Scientist: The target is a helix-turn-helix protein: MGKATQTQQIKQYLESGGTLTALSALEKFGCMRLAARINDLRKDKLPIASRTITKGDKRFAEYYINTL

The starting minibinder is: SDNDYTLADLDFLQDVVDILYLILAETPPGKTLALVAKVIPKILKAAKAMSPKMRRLIRKLVRELKKAKSPKQIKRVTNKYYRTHERLQRAHNQ

Modelled complex:
Amino acid sequence: MGKATQTQQIKQYLESGGTLTALSALEKFGCMRLAARINDLRKDKLPIASRTITKGDKRFAEYYINTL
Amino acid sequence: SDNDYTLADLDFLQDVVDILYLILAETPPGKTLALVAKVIPKILKAAKAMSPKMRRLIRKLVRELKKAKSPKQIKRVTNKYYRTHERLQRAHNQ
């Protein structure tokens, strides 16, 4: 019951080398507020980077952790 | 009045717009309306954490999505709220 919060699920996924967009965060974790979750994790000093990806004629943020 | 939105409001609207554009880019046209319909309740649930003014904006966006009869119309609604987000973000940055 409720042991892994949405933020913790996102943290673990990014730490495992996963990447997220707003849609994949919704699909994987039910997260409608990815930007807020990323901000929370950055405050906890998780080194989350972002890059711009293109799908169709639009550009989107994709979040990941650099492997340093 | 454009300055009445919080940063959380603007981040949320950006996520909503991004989700809709990604659906349009990745979903077969025949399934777009059904997927948008499934996402709408999630958008409304998340909007409960936003300011009263953002909640009204989101309800307007959802009403317009529900009236859409094609992926092209979904795209038109999404473009409108993309431009709205850009305007609100500029006002917030000033």
């Amino acid at each position: 019951m409720g042991k892994a919060t949405q933020t913790q699920q996102i943290k673990q996924y990014l730490e495992s080398g996963g990447t997220l967009t707003a849609l994949s965060a919704l699909e994987k974790f039910g997260c409608m507020r990815l930007a807020a979750r990323i901000n929370d994790l950055r405050k906890d000093k998780l080194p989350i980077a972002s890059r711009t990806i293109t799908k169709g004629d639009k550009r989107f943020a994709e979040y990941y952790i650099n492997t340093l | 009045s454009d300055n009445d939105y919080t940063l959380a409001d603007l981040d949320f609207l950006q996520d909503v717009v991004d989700i809709l554009y990604l659906i349009l880019a990745e979903t077969p046209p025949g399934k777009t309306l059904a997927l948008v319909a499934k996402v709408i309740p999630k958008i409304l649930k998340a909007a409960k954490a936003m300011s009263p003014k953002m909640r009204r904006l989101i309800r307007k966006l959802v009403r317009e999505l529900k009236k859409a009869k094609s992926p092209k119309q979904i795209k038109r609604v999404t473009n409108k709220y993309y431009r709205t987000h850009e305007r609100l973000q500029r006002a917030h940055n000033q």

Colleague: Every structure here, and every gain, loss or tie in binding, is a computational estimate rather than a measurement.

Scientist: How does predicted affinity change with the binder replacements D18L and I19F?

Colleague: It falls sharply. In the binder's first helix, Asp18 starts against target Phe60, and Ile19 sits among target Ala22, Leu23, Leu26 and Met32. The variant cannot be placed reliably on the target. A phenyl ring may crowd that patch, but neither replacement can be blamed alone.

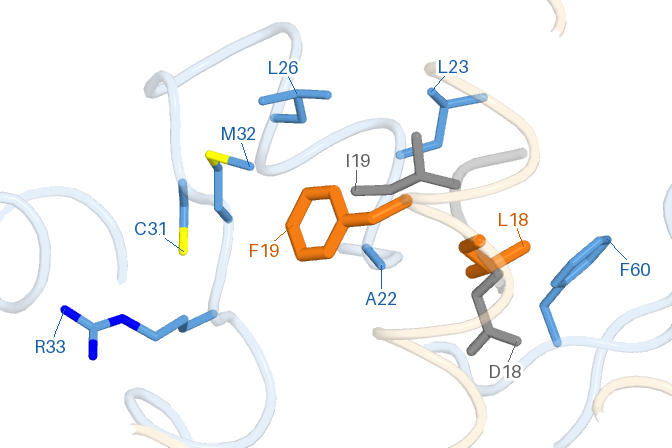
D18L and I19F near target Leu23, Met32 and Phe60, with old side chains gray, new ones orange and target residues blue. Only one of the repeated predictions is pictured each time, with dashes for its possible hydrogen bonds; the text counts only contacts that most of the models share.

Scientist: What is the expected outcome of D18L with I23L?

Colleague: Binding is likely impaired relative to the start. Binder Leu18 still meets target Phe60, and binder Leu23 keeps isoleucine's contact with the target's own Leu23. The unchanged partners leave the loss unexplained.

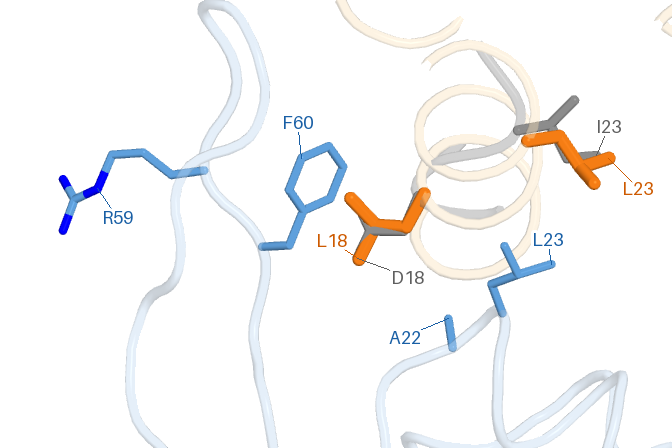
D18L and I23L beside target Phe60 and Leu23.

Scientist: Do K42R and I43N make the binder stick better?

Colleague: No, predicted binding is much worse. In the binder's second helix, Arg42 keeps lysine's contacts with target Leu26 and Met32, but Asn43 only grazes the methionine that Ile43 rests against. Binder Val39 also loses target Leu26. A polar amide may suit this greasy patch poorly, though arginine could contribute.

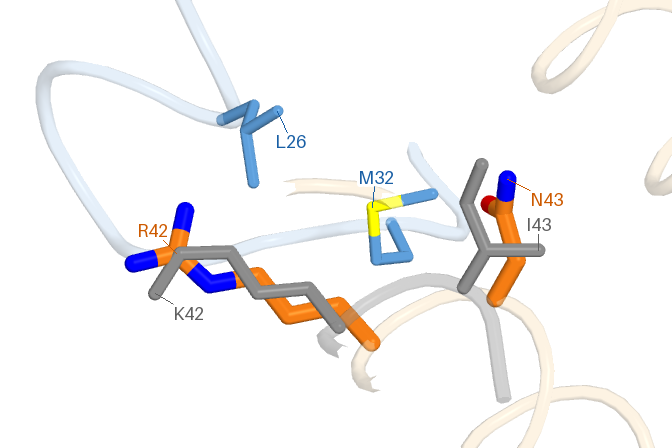
K42R and I43N beside target Leu26 and Met32.

Scientist: Where does the variant with D11N and Y21F stand?

Colleague: About level in predicted binding, so the start remains the best design so far. Binder Asn11 stays against target Ala35 but loses aspartate's hydrogen bond to target Asn39. Binder Phe21 meets target Lys58 and Phe60 as tyrosine does. That bond and the tyrosine hydroxyl seem dispensable here.

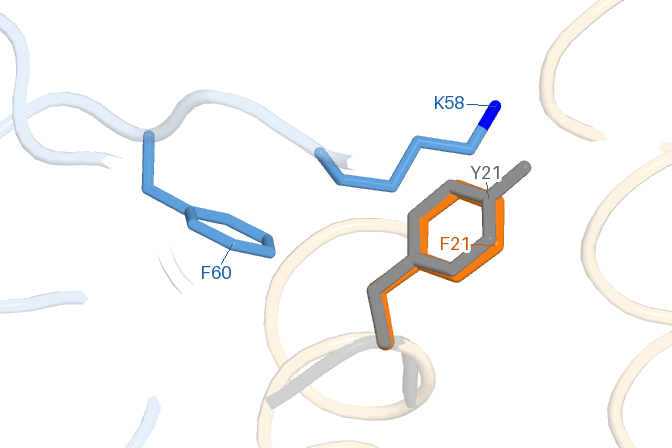
Y21F beside target Lys58 and Phe60.

Scientist: Should I worry about binding with A25L and L35A?

Colleague: No, it is predicted to improve greatly, and both carry forward into the best design so far. Binder Ala25 reaches only target Lys55, whereas Leu25 also reaches Lys58 and Phe60, plausibly covering the ring and the lysines' hydrocarbon stems. Binder position 35 has no consistent target contact before or after, but an indirect contribution remains possible. Elsewhere, binder Gln14 gains a hydrogen bond to target Tyr63 and binder Asp15 settles against target Ala22 and Leu34, while some other packing is lost.

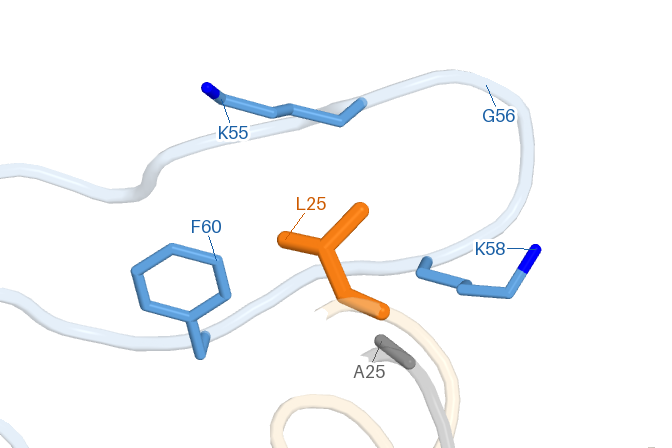
A25L among target Lys55, Lys58 and Phe60.

Scientist: Would I regret ordering M50R?

Colleague: Probably; modelled binding gets much worse. Met50, in a binder loop, lies against target Arg33. Arginine there brings two positive charges together, and they likely repel. Binder Asp11 and Gln14 also lose their hydrogen bonds to the target.

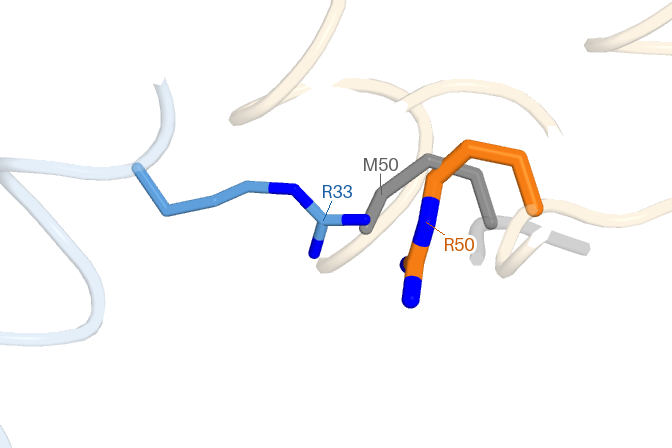
M50R beside target Arg33.

Scientist: What happens to predicted affinity with L22F and I23F?

Colleague: It drops steeply. Binder Phe22 keeps leucine's contacts with target Thr21, Leu23 and Phe60 and adds Lys55. Binder Phe23 rests on target Leu23, which isoleucine only brushes. However, hydrogen bonds from binder Gln14 to target Tyr63 and from binder Asp18 to the target's Ala61 backbone disappear. The added bulk may hold these polar partners apart.

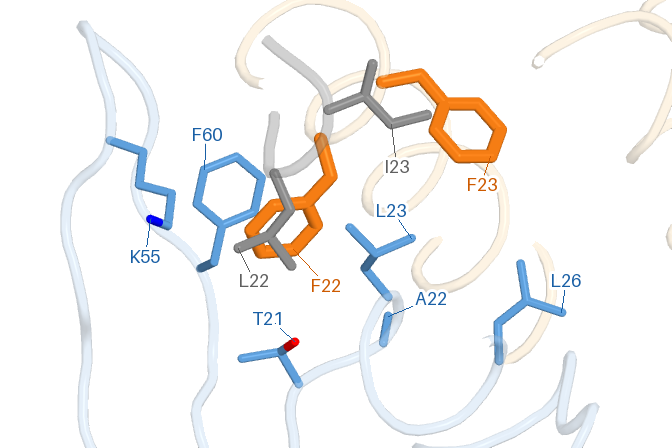
L22F and I23F near target Thr21, Leu23, Lys55 and Phe60.

Scientist: How is A8Q with D15V expected to compare with the best design so far?

Colleague: Binding is likely to be severely impaired. Binder Gln8 hydrogen-bonds to target Arg33, which alanine hardly reaches. But binder Asp15 nestles among target Ala22, Arg33, Leu34 and Ala35, bonding to the backbone of the last two, while Val15 meets only target Met32 and the binder shifts. Aspartate probably caps exposed backbone NH groups at the start of a target helix, which valine cannot do.

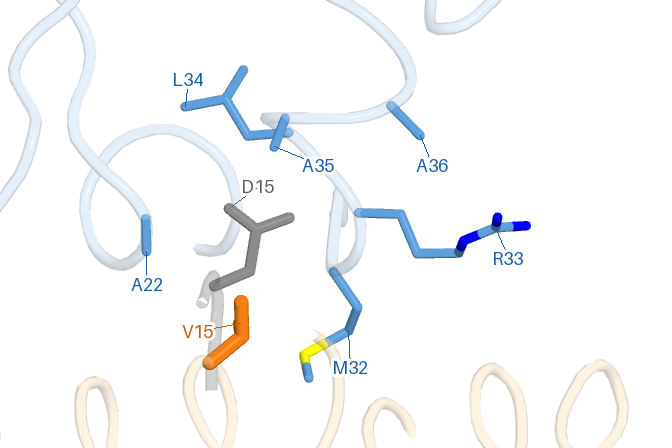
D15V near target Met32, Leu34 and Ala35.

Scientist: Do I19L and L25P give a tighter binder?

Colleague: No, predicted binding stays roughly where it is, and neither is kept. Binder Leu19 retains isoleucine's contacts with target Ala22, Leu23 and Met32 and adds Leu26. Binder Pro25 keeps target Lys58 but loses Lys55 and Phe60. A gain may offset a loss, or Leu25's wider reach may matter less than it appears to.

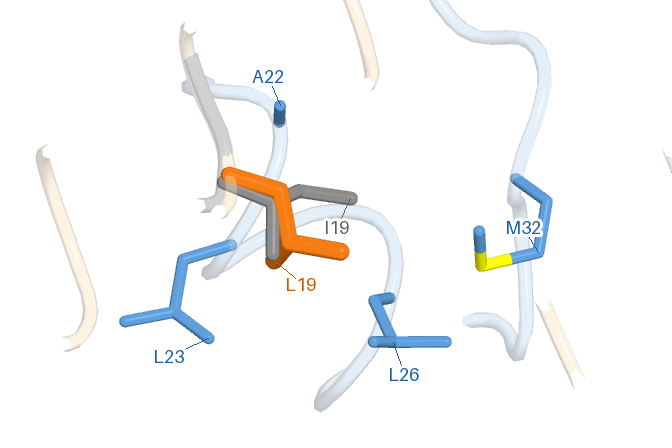
I19L among target Ala22, Leu23, Leu26 and Met32.

Scientist: Where does L25W with K42L rank?

Colleague: Behind the best design so far in predicted binding. Binder Trp25 lies against target Lys55 and Gly56, giving up Lys58 and Phe60. Binder Leu42 keeps target Met32 but loses lysine's contact with Leu26. The indole may be too large or the leucine too short; their effects cannot be separated.

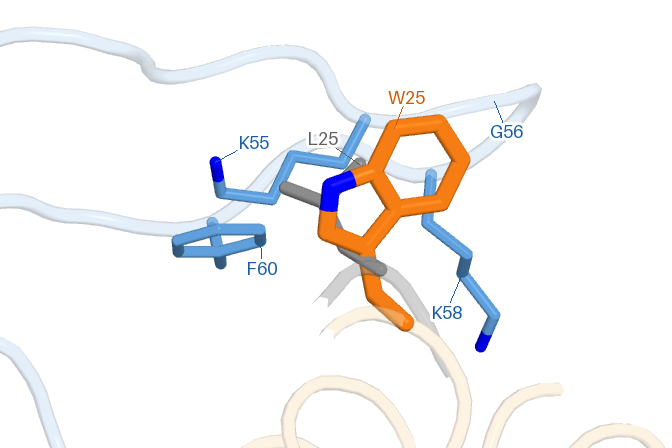
L25W near target Lys55, Gly56, Lys58 and Phe60.

Scientist: Is D18Y any cause for concern?

Colleague: Yes, binding is predicted to worsen greatly. Binder Tyr18 still touches target Phe60 but lacks aspartate's hydrogen bond to the target's Ala61 backbone, and binder Asp15 loses contact with target Ala22 and Ala35. A small polar group seems preferable here, consistent with both D18L variants.

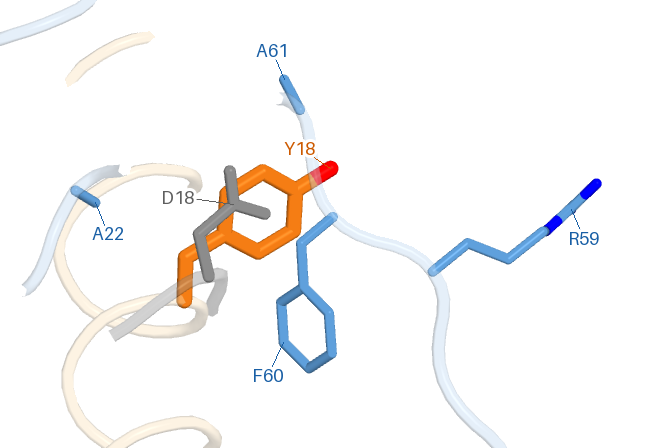
D18Y beside target Phe60 and Ala61.

Scientist: Is D15I an order I would regret?

Colleague: Probably; computed binding is far weaker. Like valine, binder Ile15 touches only target Met32, the backbone bonds to target Leu34 and Ala35 vanish, and the binder moves. This time the replacement stands alone, supporting the idea that a hydrocarbon cannot do the carboxylate's job.

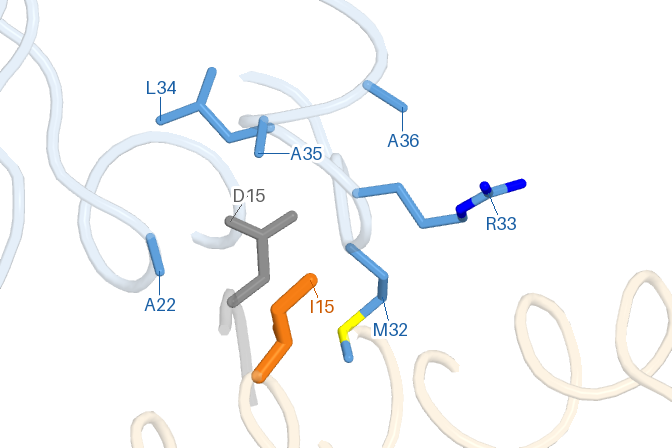
D15I near target Met32, Leu34 and Ala35.

Scientist: Describe the change in predicted affinity with F12R.

Colleague: It falls a long way. Binder Phe12 only skims target Met32 and Arg33, yet with arginine no dependable bound arrangement emerges. Repulsion from target Arg33 is plausible, as with M50R, but there are no reliable new contacts to confirm it.

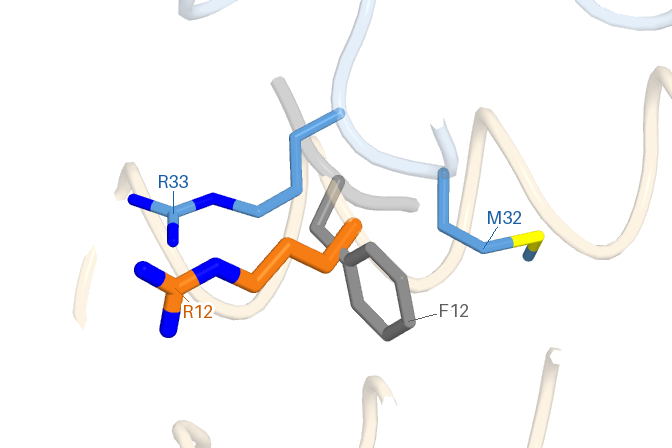
F12R beside target Met32 and Arg33.

Scientist: What binding outcome is expected for D15H?

Colleague: Likely much poorer than the best design so far. Binder His15 bonds to the target backbone at Met32 and Leu34 instead of Leu34 and Ala35, and binder Asp11 and Gln14 lose their hydrogen bonds. Hydrogen bonding alone appears insufficient; aspartate's size and charge probably matter too.

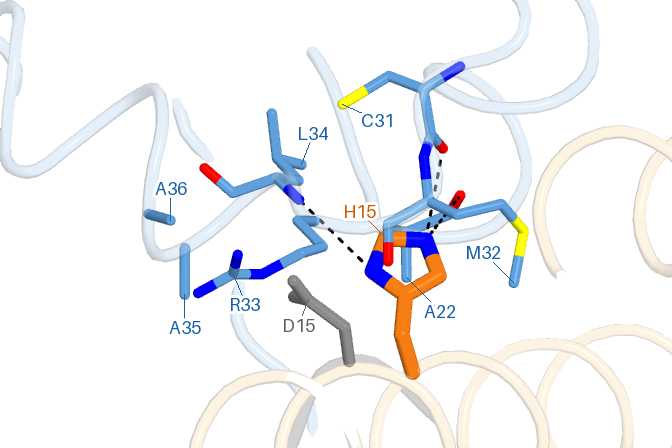
D15H near target Met32, Arg33, Leu34 and Ala35.

Scientist: Does D15E with Y21P help the binder hold on?

Colleague: No, predicted binding is far worse. Binder Asp15 normally grips the target backbone and binder Tyr21 lies along target Lys58 and Arg59, but this variant has no trustworthy placement. Glutamate may be too long despite keeping the charge, proline may distort the first helix, or both.

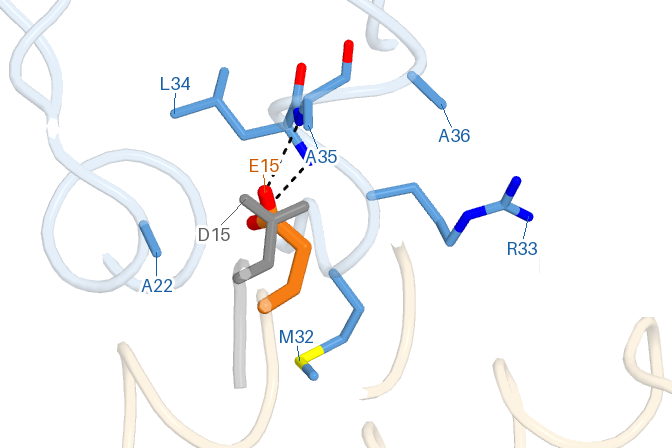
D15E near target Arg33, Leu34 and Ala35.

Scientist: Where does L22Y stand against the best design so far?

Colleague: Far behind in modelled binding. Binder Leu22 fits between target Thr21, Leu23 and Phe60, and with tyrosine the binder's position becomes uncertain. Together with the variant containing L22F, this suggests too little room for an aromatic ring.

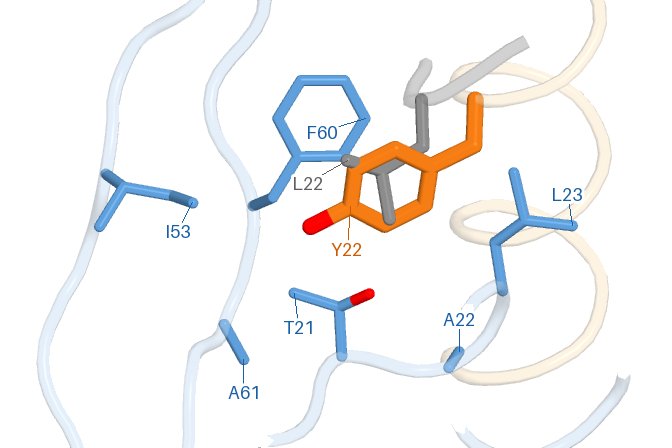
L22Y among target Thr21, Leu23 and Phe60.

Scientist: Should I worry about binding with K75N?

Colleague: No, it is expected to improve, and K75N joins the best design so far. Lys75, in the binder's fourth helix, forms a salt bridge with target Asp57 but sits near the positive target Lys58. Neutral Asn75 hydrogen-bonds to both, and binder Asn79 gains a bond to target Asp57. These bonds and the relief of repulsion plausibly outweigh the lost salt bridge.

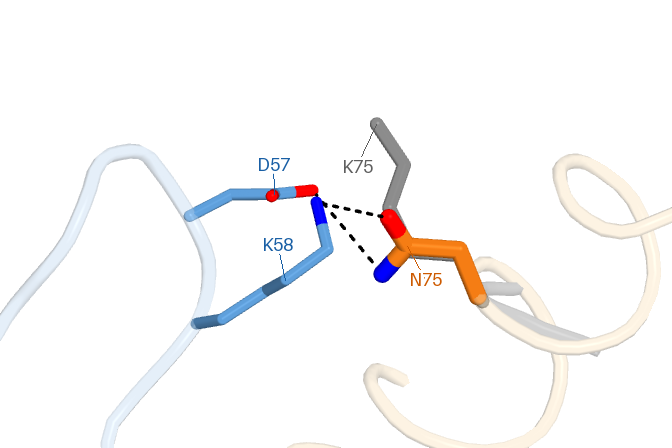
K75N beside target Asp57 and Lys58.

Scientist: Would I regret choosing Y21D with L22M?

Colleague: Probably; predicted binding gets worse. Binder Asp21 forms a salt bridge with target Lys58 but gives up tyrosine's contact with target Arg59, while binder Met22 keeps leucine's partners. Binder Asn75 and Asn79 lose their bonds to target Asp57, although binder Thr78 and Asn79 gain bonds to target Lys58. The new pairings apparently fail to repay the losses, and either replacement could be responsible.

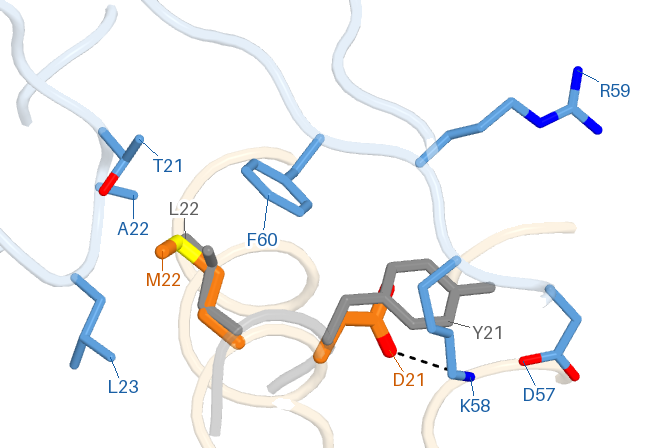
Y21D and L22M near target Leu23, Lys58, Arg59 and Phe60.

Scientist: Which design is best overall?

Colleague: The one carrying A25L, L35A and K75N. Its predicted binding is far better than the start's, and its interface is modelled with confidence. Its sequence is: SDNDYTLADLDFLQDVVDILYLILLETPPGKTLAAVAKVIPKILKAAKAMSPKMRRLIRKLVRELKKAKSPKQINRVTNKYYRTHERLQRAHNQ

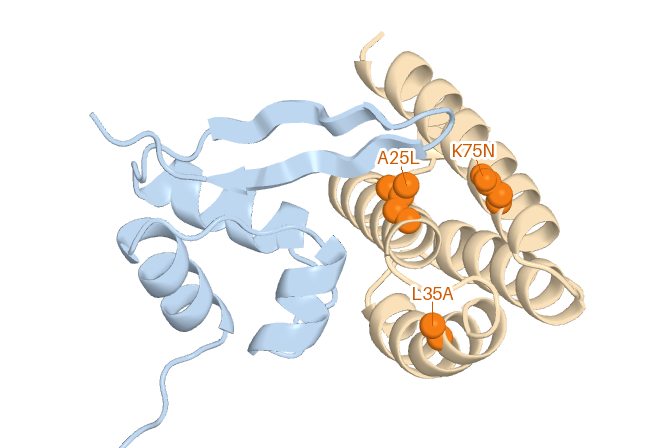
The final complex, with the target pale blue, the binder pale orange and side chains that differ from the start as orange spheres.

Scientist: What does this target want from a binder?

Colleague: The predictions favor a first helix that offers short carboxylates to the target's backbone: binder Asp15 to target Leu34 and Ala35, and binder Asp18 to target Ala61. Binder Asp11 and Gln14 add hydrogen bonds, though Asp11's seems less important.

Beside these, they favor medium aliphatic side chains at binder positions 19, 22 and 23, around target Leu23, and an aromatic ring at binder position 21 along target Lys58 and Arg59. Binder Leu25 is favored together with Ala35, although proline is tolerated alongside I19L. Binder Lys42, Ile43 and Ala46 supply nonpolar surface for target Met32. Near the target's positive charges, neutral residues fare well: binder Phe12 and Met50 by target Arg33, and binder Asn75 by target Asp57 and Lys58.

The predictions disfavor replacing binder Asp15 or Asp18, putting a ring at binder position 22, and bringing positive charge near target Arg33. Extra packing appears to be a poor trade when it costs the hydrogen bonds to the target's backbone.